# Mutating a nanobody against an SRPBCC domain-containing protein

The starting design was a 124-residue nanobody that met its target, an SRPBCC domain-containing protein, with all three of its binding loops (CDRs). All structures and outcomes here were computed, not measured in the lab.

Target: MKELFKTDNHLEPILIVDYEINANCNSVYHAWTELEVFKKWFCPTGFSIVQAEMDLKVGGYFRIHMKSPEGEIYPTKGEYILLDKPNRLVYRDSWDDNRENNEPIITEIIFESLGNKTLMKVYSSFATEKQKENVLSLGITDGWKMFFENLNRVFKEQV

Starting design: QVQLVESVGGLVQPGDSLRLSCAASGPLVDTYSFAWFRQVPGKEREFVSHIGYGGSTYYADSVEGRFTISRDSAKRTVYLQMNTLAPEDTAAYYCAAAPVLGWMPPGEEAYTSWGQGTLVTVSS

Structure prediction before any mutation:
Amino acid sequence: MKELFKTDNHLEPILIVDYEINANCNSVYHAWTELEVFKKWFCPTGFSIVQAEMDLKVGGYFRIHMKSPEGEIYPTKGEYILLDKPNRLVYRDSWDDNRENNEPIITEIIFESLGNKTLMKVYSSFATEKQKENVLSLGITDGWKMFFENLNRVFKEQV
Amino acid sequence: QVQLVESVGGLVQPGDSLRLSCAASGPLVDTYSFAWFRQVPGKEREFVSHIGYGGSTYYADSVEGRFTISRDSAKRTVYLQMNTLAPEDTAAYYCAAAPVLGWMPPGEEAYTSWGQGTLVTVSS
């Protein structure tokens, strides 16, 4: 499993975080690909979701519009590139609006089985070195860890 | 709303050190990430340093090795220790807070709360 998704328009993918989830790969993949489960964890702690959609197919999109406690809206979307249940998920991350400087980041999630648990590995492929520096300076690794703590809570509460 | 109040800056000599603090308050403030920015009048505001929810840090090339960002979650305070100050470090310094959004390619607009700014002057 060392053949990561690559494209000529993006830098080499880098490992952003790995994280152990207390559920098997099929359950974890389901949590990424079933909207009502995805909504429970794919949001910063304390934010609410004001719009959510999912069209689970290559070339389809998910859209999650998050609202901060201060009322600020963060309109995010992902365009599915590869759906390889339960091993791999690849999508283009971007803002779900017409802003300038909205070059997508390619996100690849690898789901490695540890029996009843899953090791998720998140790789990001940036369009430019500038984008990479900007995103790293905002703590992308810590952001994913917060989301995955939320994901683990979903599984613990449903046991 | 997250509110940020910077300490008083100062006038220092080249080679001196100065420590800035930023007191943070508001709902969910413990889950936010923080940064310092600086601005020379007439120029664009520039990034200085970032500290994340999990404690990860990142520095602009111009300050790496000289400046250190840290946070004390119990006191809800973010610090910027500035060592080996030079005249080019003269600026208004701003504390800023952003929710932890992770994967998104944000610009400066990800920082939804800003302090009033505090002036640091390094003699030439």
């Amino acid at each position: 499993m060392k053949e990561l998704f690559k494209t000529d328009n993006h830098l080499e993918p880098i490992l952003i975080v790995d994280y152990e989830i207390n559920a098997n790969c099929n359950s974890v993949y389901h949590a990424w690909t079933e909207l009502e489960v995805f909504k429970k964890w794919f949001c910063p702690t304390g934010f609410s979701i004001v719009q959510a959609e999912m069209d689970l197919k290559v070339g389809g999109y998910f859209r999650i519009h998050m609202k901060s406690p201060e009322g600020e809206i963060y309109p995010t979307k992902g365009e599915y590139i590869l759906l390889d249940k339960p091993n791999r998920l690849v999508y283009r991350d971007s803002w779900d609006d017409n802003r300038e400087n909205n070059e997508p980041i390619i996100t690849e999630i690898i789901f490695e089985s540890l029996g009843n648990k899953t090791l998720m590995k998140v790789y990001s492929s940036f369009a430019t070195e500038k984008q990479k520096e900007n995103v790293l300076s905002l703590g992308i690794t810590d952001g994913w860890k917060m989301f995955f703590e939320n994901l683990n809570r979903v599984f613990k509460e449903q046991v | 709303q997250v509110q940020l109040v910077e300490s008083v800056g100062g006038l220092v000599q080249p080679g001196d050190s100065l420590r800035l603090s930023c007191a943070a308050s508001g709902p969910l403030v413990d889950t936010y990430s923080f940064a310092w920015f600086r601005q020379v009048p007439g120029k664009e505001r520039e990034f200085v340093s970032h500290i994340g929810y999990g404690g990860s840090t990142y520095y602009a090339d111009s300050v790496e090795g000289r400046f250190t960002i840290s946070r004390d979650s119990a006191k809800r305070t973010v610090y910027l220790q500035m060592n080996t100050l030079a005249p080019e470090d003269t600026a208004a310094y701003y504390c800023a807070a952003a929710p932890v959004l992770g994967w998104m390619p944000p610009g400066e607009e990800a920082y939804t709360s800003w302090g009033q700014g505090t002036l640091v002057t390094v003699s030439s």

Numbering runs sequentially along each chain, not by an antibody scheme. CDR2 lay along the target's largely helical stretch from S137 to M146, hydrogen-bonding to D142. CDR3 reached the target's aromatic F47, Y74, W95 and W144, while CDR1 met the target loop carrying P69 and E70.

## Trial 1: G52→L + P99→V

G52 in CDR2 grazed target D142, and P99 in CDR3 rested against target F47 and Y74. The variant ranked worse than the starting design, which was retained. It could not be placed reliably, leaving the cause unclear.

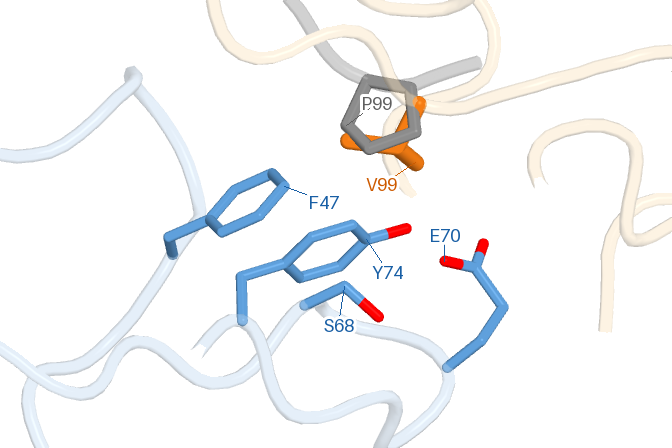
P99→V near target F47 and Y74, with the old side chain gray, the new one orange and target residues blue. In every panel, a dashed line is a polar contact in that particular model; some don't hold up in repeat predictions, and the text doesn't count them.

## Trial 2: V100→E

V100 in CDR3 sat against G143 and M146 of the target helix. Glutamate was predicted to strengthen binding, giving a new best design so far. E100 still touched M146, leaned on target D142 and hydrogen-bonded to the backbone of G143. That bond, impossible for a valine side chain, may have outweighed the cost of bringing two acids together.

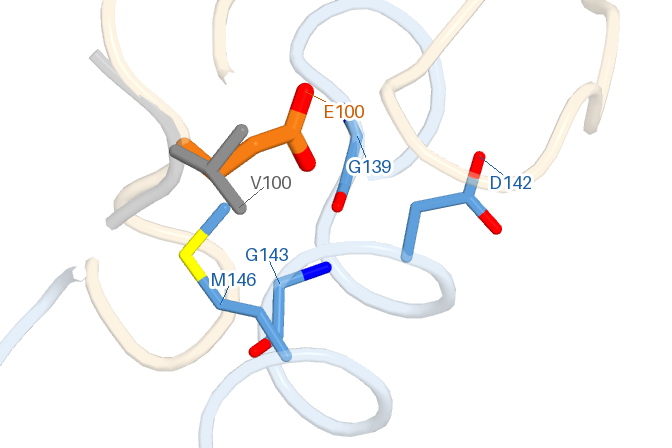
V100→E beside target D142, G143 and M146.

## Trial 3: G102→P + W103→K

In CDR3, G102 only skimmed the target helix, while W103 touched target D93 and hydrophobic residues including M66, W144 and F147. The pair ranked better and was carried forward.

P102 now covered target G143, W144 and F147. K103 formed a salt bridge with target D93 and a hydrogen bond to the neighboring S94 backbone. Proline plausibly stiffened the loop and took over some of tryptophan's packing while lysine supplied a complementary charge, though neither was tested alone.

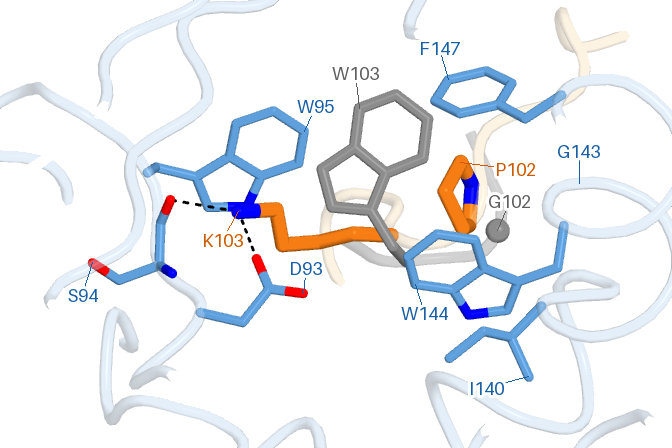
G102→P + W103→K among target D93, S94, W95, W144 and F147.

## Trial 4: Y58→N + P99→G

Y58 in CDR2 lay against target L136 and S137 and hydrogen-bonded to E133; P99 touched target F47 and Y74. Predicted binding was far weaker, and both mutations were dropped. N58 bonded to the S137 backbone but lost the other partners, and G99 made little contact. Binder H50, G55 and E100 also lost hydrogen bonds, suggesting that removing the two rings loosened the wider interface.

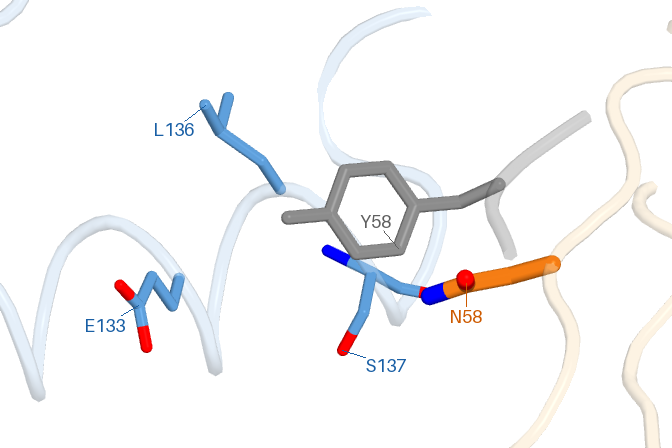
Y58→N with target E133, L136 and S137.

## Trial 5: Y53→W + T112→V

Y53 in CDR2 touched target M146 and hydrogen-bonded to E149 and, through its own backbone, D142. T112 in CDR3 brushed target Y74. Together the mutations were predicted to stabilize the complex, and both stayed.

W53 gave up those hydrogen bonds but spread across target K145, M146 and E149. V112 remained marginal, while binder P105 gained contact with Y74. A broader ring on the helix is a plausible, unisolated explanation.

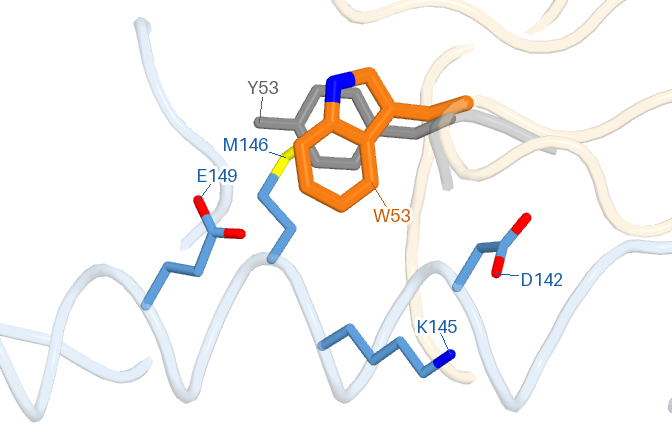
Y53→W beside target K145, M146 and E149.

## Trial 6: L28→G + Y58→H

L28 in CDR1 nestled against target G46 and P69, and Y58 now hydrogen-bonded to the backbone of target L136. This variant ranked worse than the best design so far and was set aside. H58 preserved tyrosine's contacts, whereas G28 had no lasting ones. Lost leucine packing is the visible suspect, though the smaller ring at 58 may have contributed.

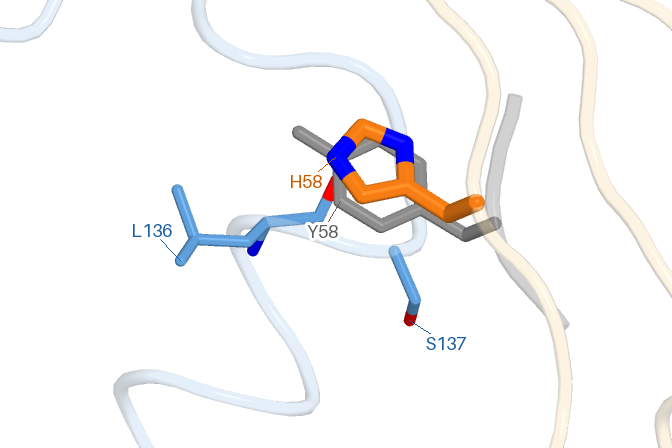
Y58→H next to target L136 and S137.

## Trial 7: Y58→A + Y111→N

Y58 covered target L136 and S137, and Y111 in CDR3 leaned on target L138. The change was predicted to diminish binding sharply and was discarded. No dependable arrangement emerged, perhaps because this target segment lost two aromatic partners at once.

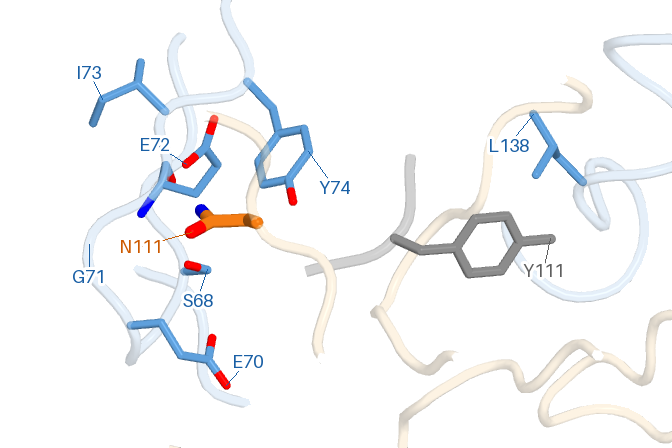
Y111→N laid onto the earlier design's pose, with target E72, Y74 and L138.

## Trial 8: G52→E + S56→G

In CDR2, G52 sat close to target D142, which S56 held through backbone and side-chain hydrogen bonds. Predicted binding was weaker, so neither mutation was kept. E52 bonded to the backbone of target G139 but brought negative charge near D142. G56 lost its hold, and binder G55 lost its bond to D142. Repulsion and a broken hydrogen-bond network probably both mattered.

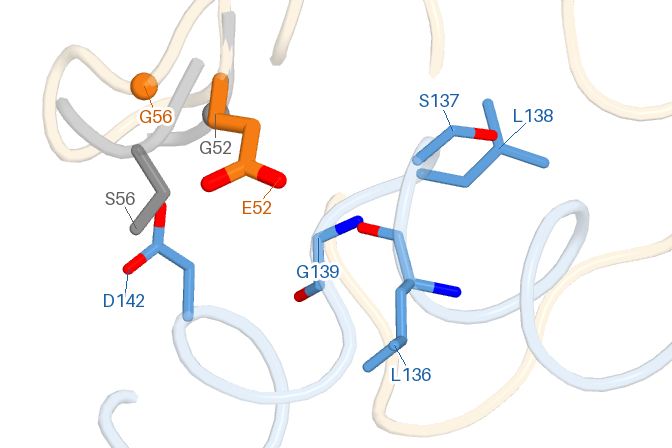
G52→E + S56→G around target G139 and D142.

## Trial 9: Y32→I + K103→N

Y32 in CDR1 hydrogen-bonded to target E70. K103, as now modelled, bonded to the backbone of target D93 and touched W95 and I105. The pair ranked far worse and was abandoned. Its placement was uncertain, but isoleucine lacks tyrosine's hydroxyl, and asparagine lacks lysine's reach and charge.

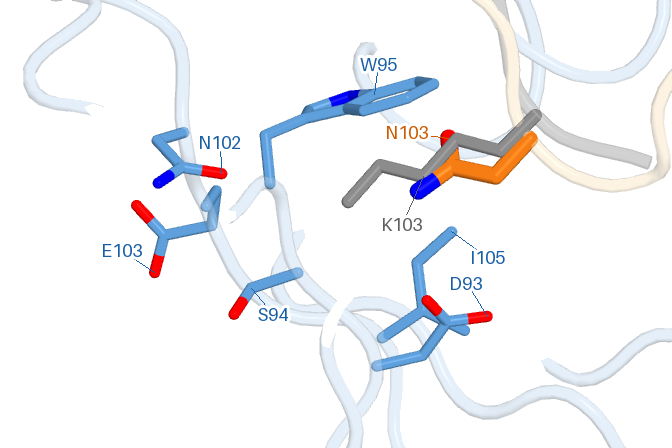
K103→N near target D93, W95 and I105.

## Trial 10: L101→T + P102→F

L101 in CDR3 sat among target P44, M66, Y74 and F147, with P102 against the target helix. Much weaker predicted binding ruled this variant out. With no trustworthy structure, one can only infer that threonine underfilled a hydrophobic space or phenylalanine crowded the helix.

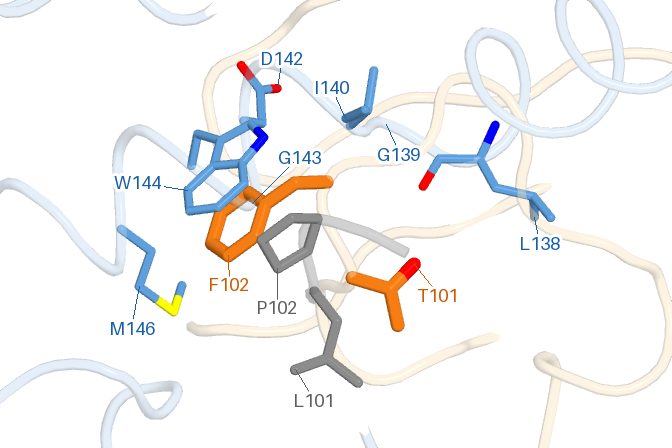
L101→T + P102→F laid onto the earlier design's pose, with target G143, W144 and M146.

## Trial 11: M104→L + E109→D

In CDR3, M104 touched target Y74 and L138, while E109 had no consistent partner. These mutations were predicted to boost binding and joined the best design so far. L104 kept the same neighbors and D109 stayed off the target, but the backbone of binder G107 gained a hydrogen bond to target N134. Either mutation may have adjusted the loop's shape.

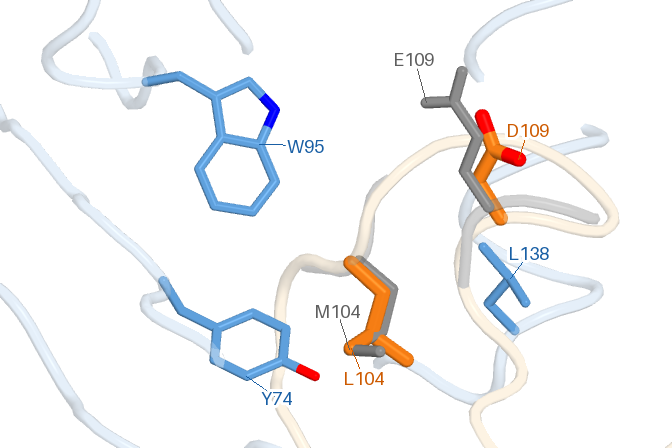
M104→L + E109→D with target Y74, W95 and L138.

## Trial 12: V112→L

V112 in CDR3 only just reached target Y74. Leucine left predicted binding essentially unchanged, so valine stayed. L112 met target E72 while binder G107 lost its bond to N134, possibly an even trade.

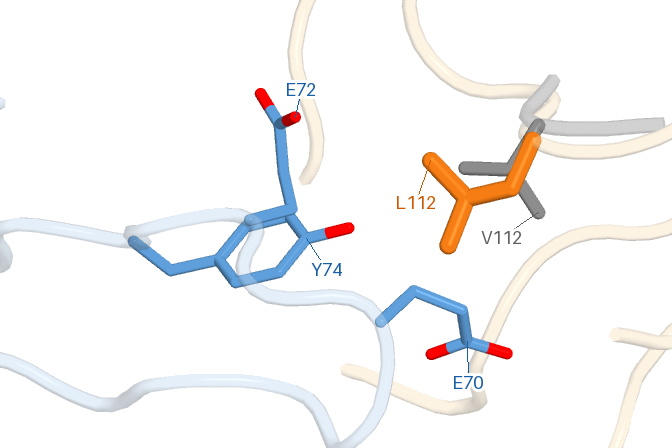
V112→L near target E70, E72 and Y74.

## Trial 13: G52→K + Y58→H

In CDR2, G52 bordered target D142 and Y58 rested on target L136 and S137. The variant ranked far worse and was not kept. Its binding geometry was unresolved. Although lysine complements aspartate's charge, there may have been no room for it.

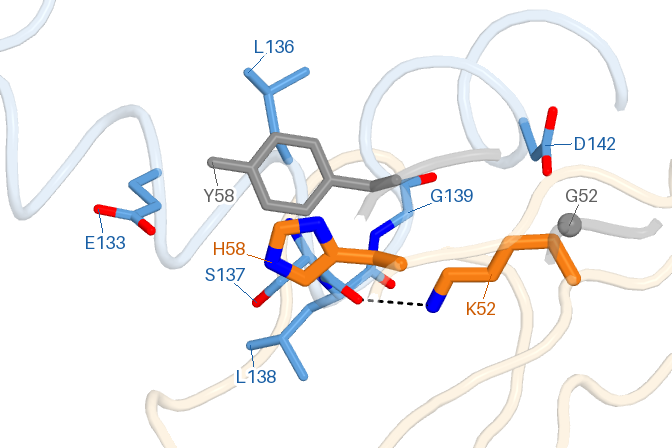
G52→K + Y58→H with target L136, S137 and D142.

## Trial 14: G54→N + Y58→Q

The backbone of G54 in CDR2 hydrogen-bonded to target D142, and Y58 still covered target L136 and S137. Predicted to weaken binding greatly, the pair was dropped. No reliable contacts could be read, but asparagine may have disturbed the glycine-rich turn while glutamine removed a flat packing surface.

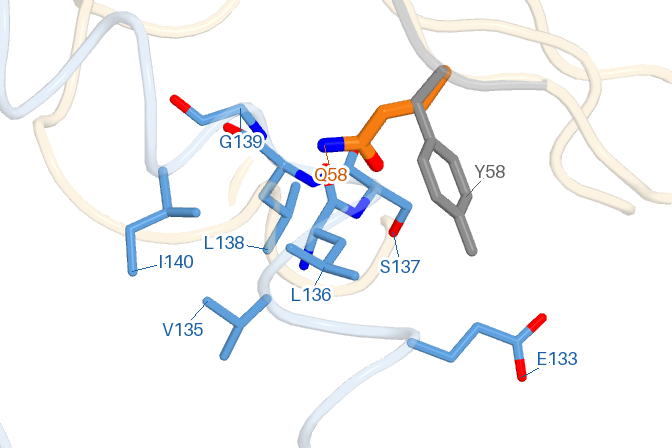
Y58→Q laid onto the earlier design's pose, with target E133, L136 and S137.

## Trial 15: Y111→F

Y111 in CDR3 lay against target L138. Phenylalanine ranked about the same, and tyrosine was retained. F111 kept that contact, suggesting that the hydroxyl added little.

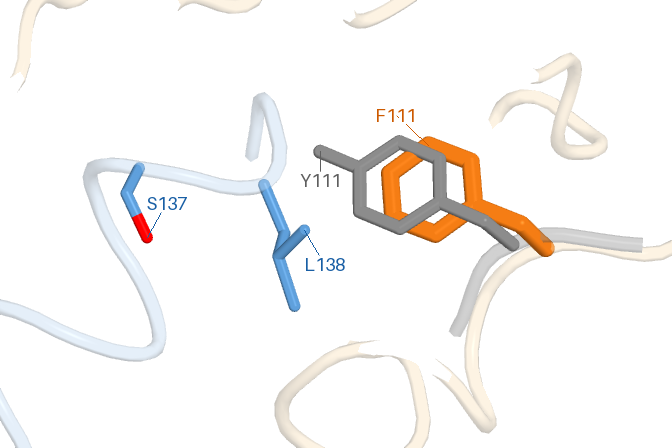
Y111→F beside target S137 and L138.

## The final design: Y53→W + V100→E + G102→P + W103→K + M104→L + E109→D + T112→V

The overall best came from trial 11 and included the mutations from trials 2, 3 and 5. It ranked far better than the start, with a confidently predicted interface.

Final design: QVQLVESVGGLVQPGDSLRLSCAASGPLVDTYSFAWFRQVPGKEREFVSHIGWGGSTYYADSVEGRFTISRDSAKRTVYLQMNTLAPEDTAAYYCAAAPELPKLPPGEDAYVSWGQGTLVTVSS

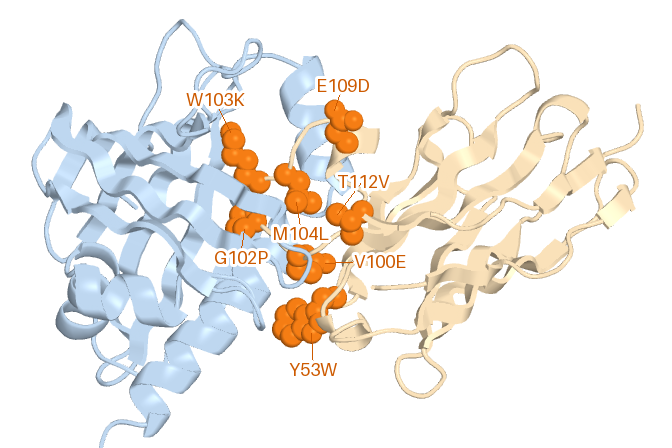
The final complex, with the target pale blue, the binder pale orange and side chains that differ from the start as orange spheres.

## What this target wants from a binder

The predictions favor a compact CDR2 turn, G54, G55 and S56, hydrogen-bonding to target D142. Aromatic residues flank it: W53 over target K145, M146 and E149, and Y58 over target L136 and S137.

In CDR3, they favor nonpolar P99, L101, P102 and L104 against the target's aromatic residues, E100 bonding to the target helix backbone, and long, positive K103 near target D93. Either tyrosine or phenylalanine at 111 suits target L138. In CDR1, hydrophobic L28 and hydrogen-bonding Y32 appear worth preserving.

They disfavor adding bulk at binder G52, whatever the charge, as well as replacing Y58 or P99. Those mutations always came with a second change, so individual blame is uncertain, but every variant containing one ranked worse.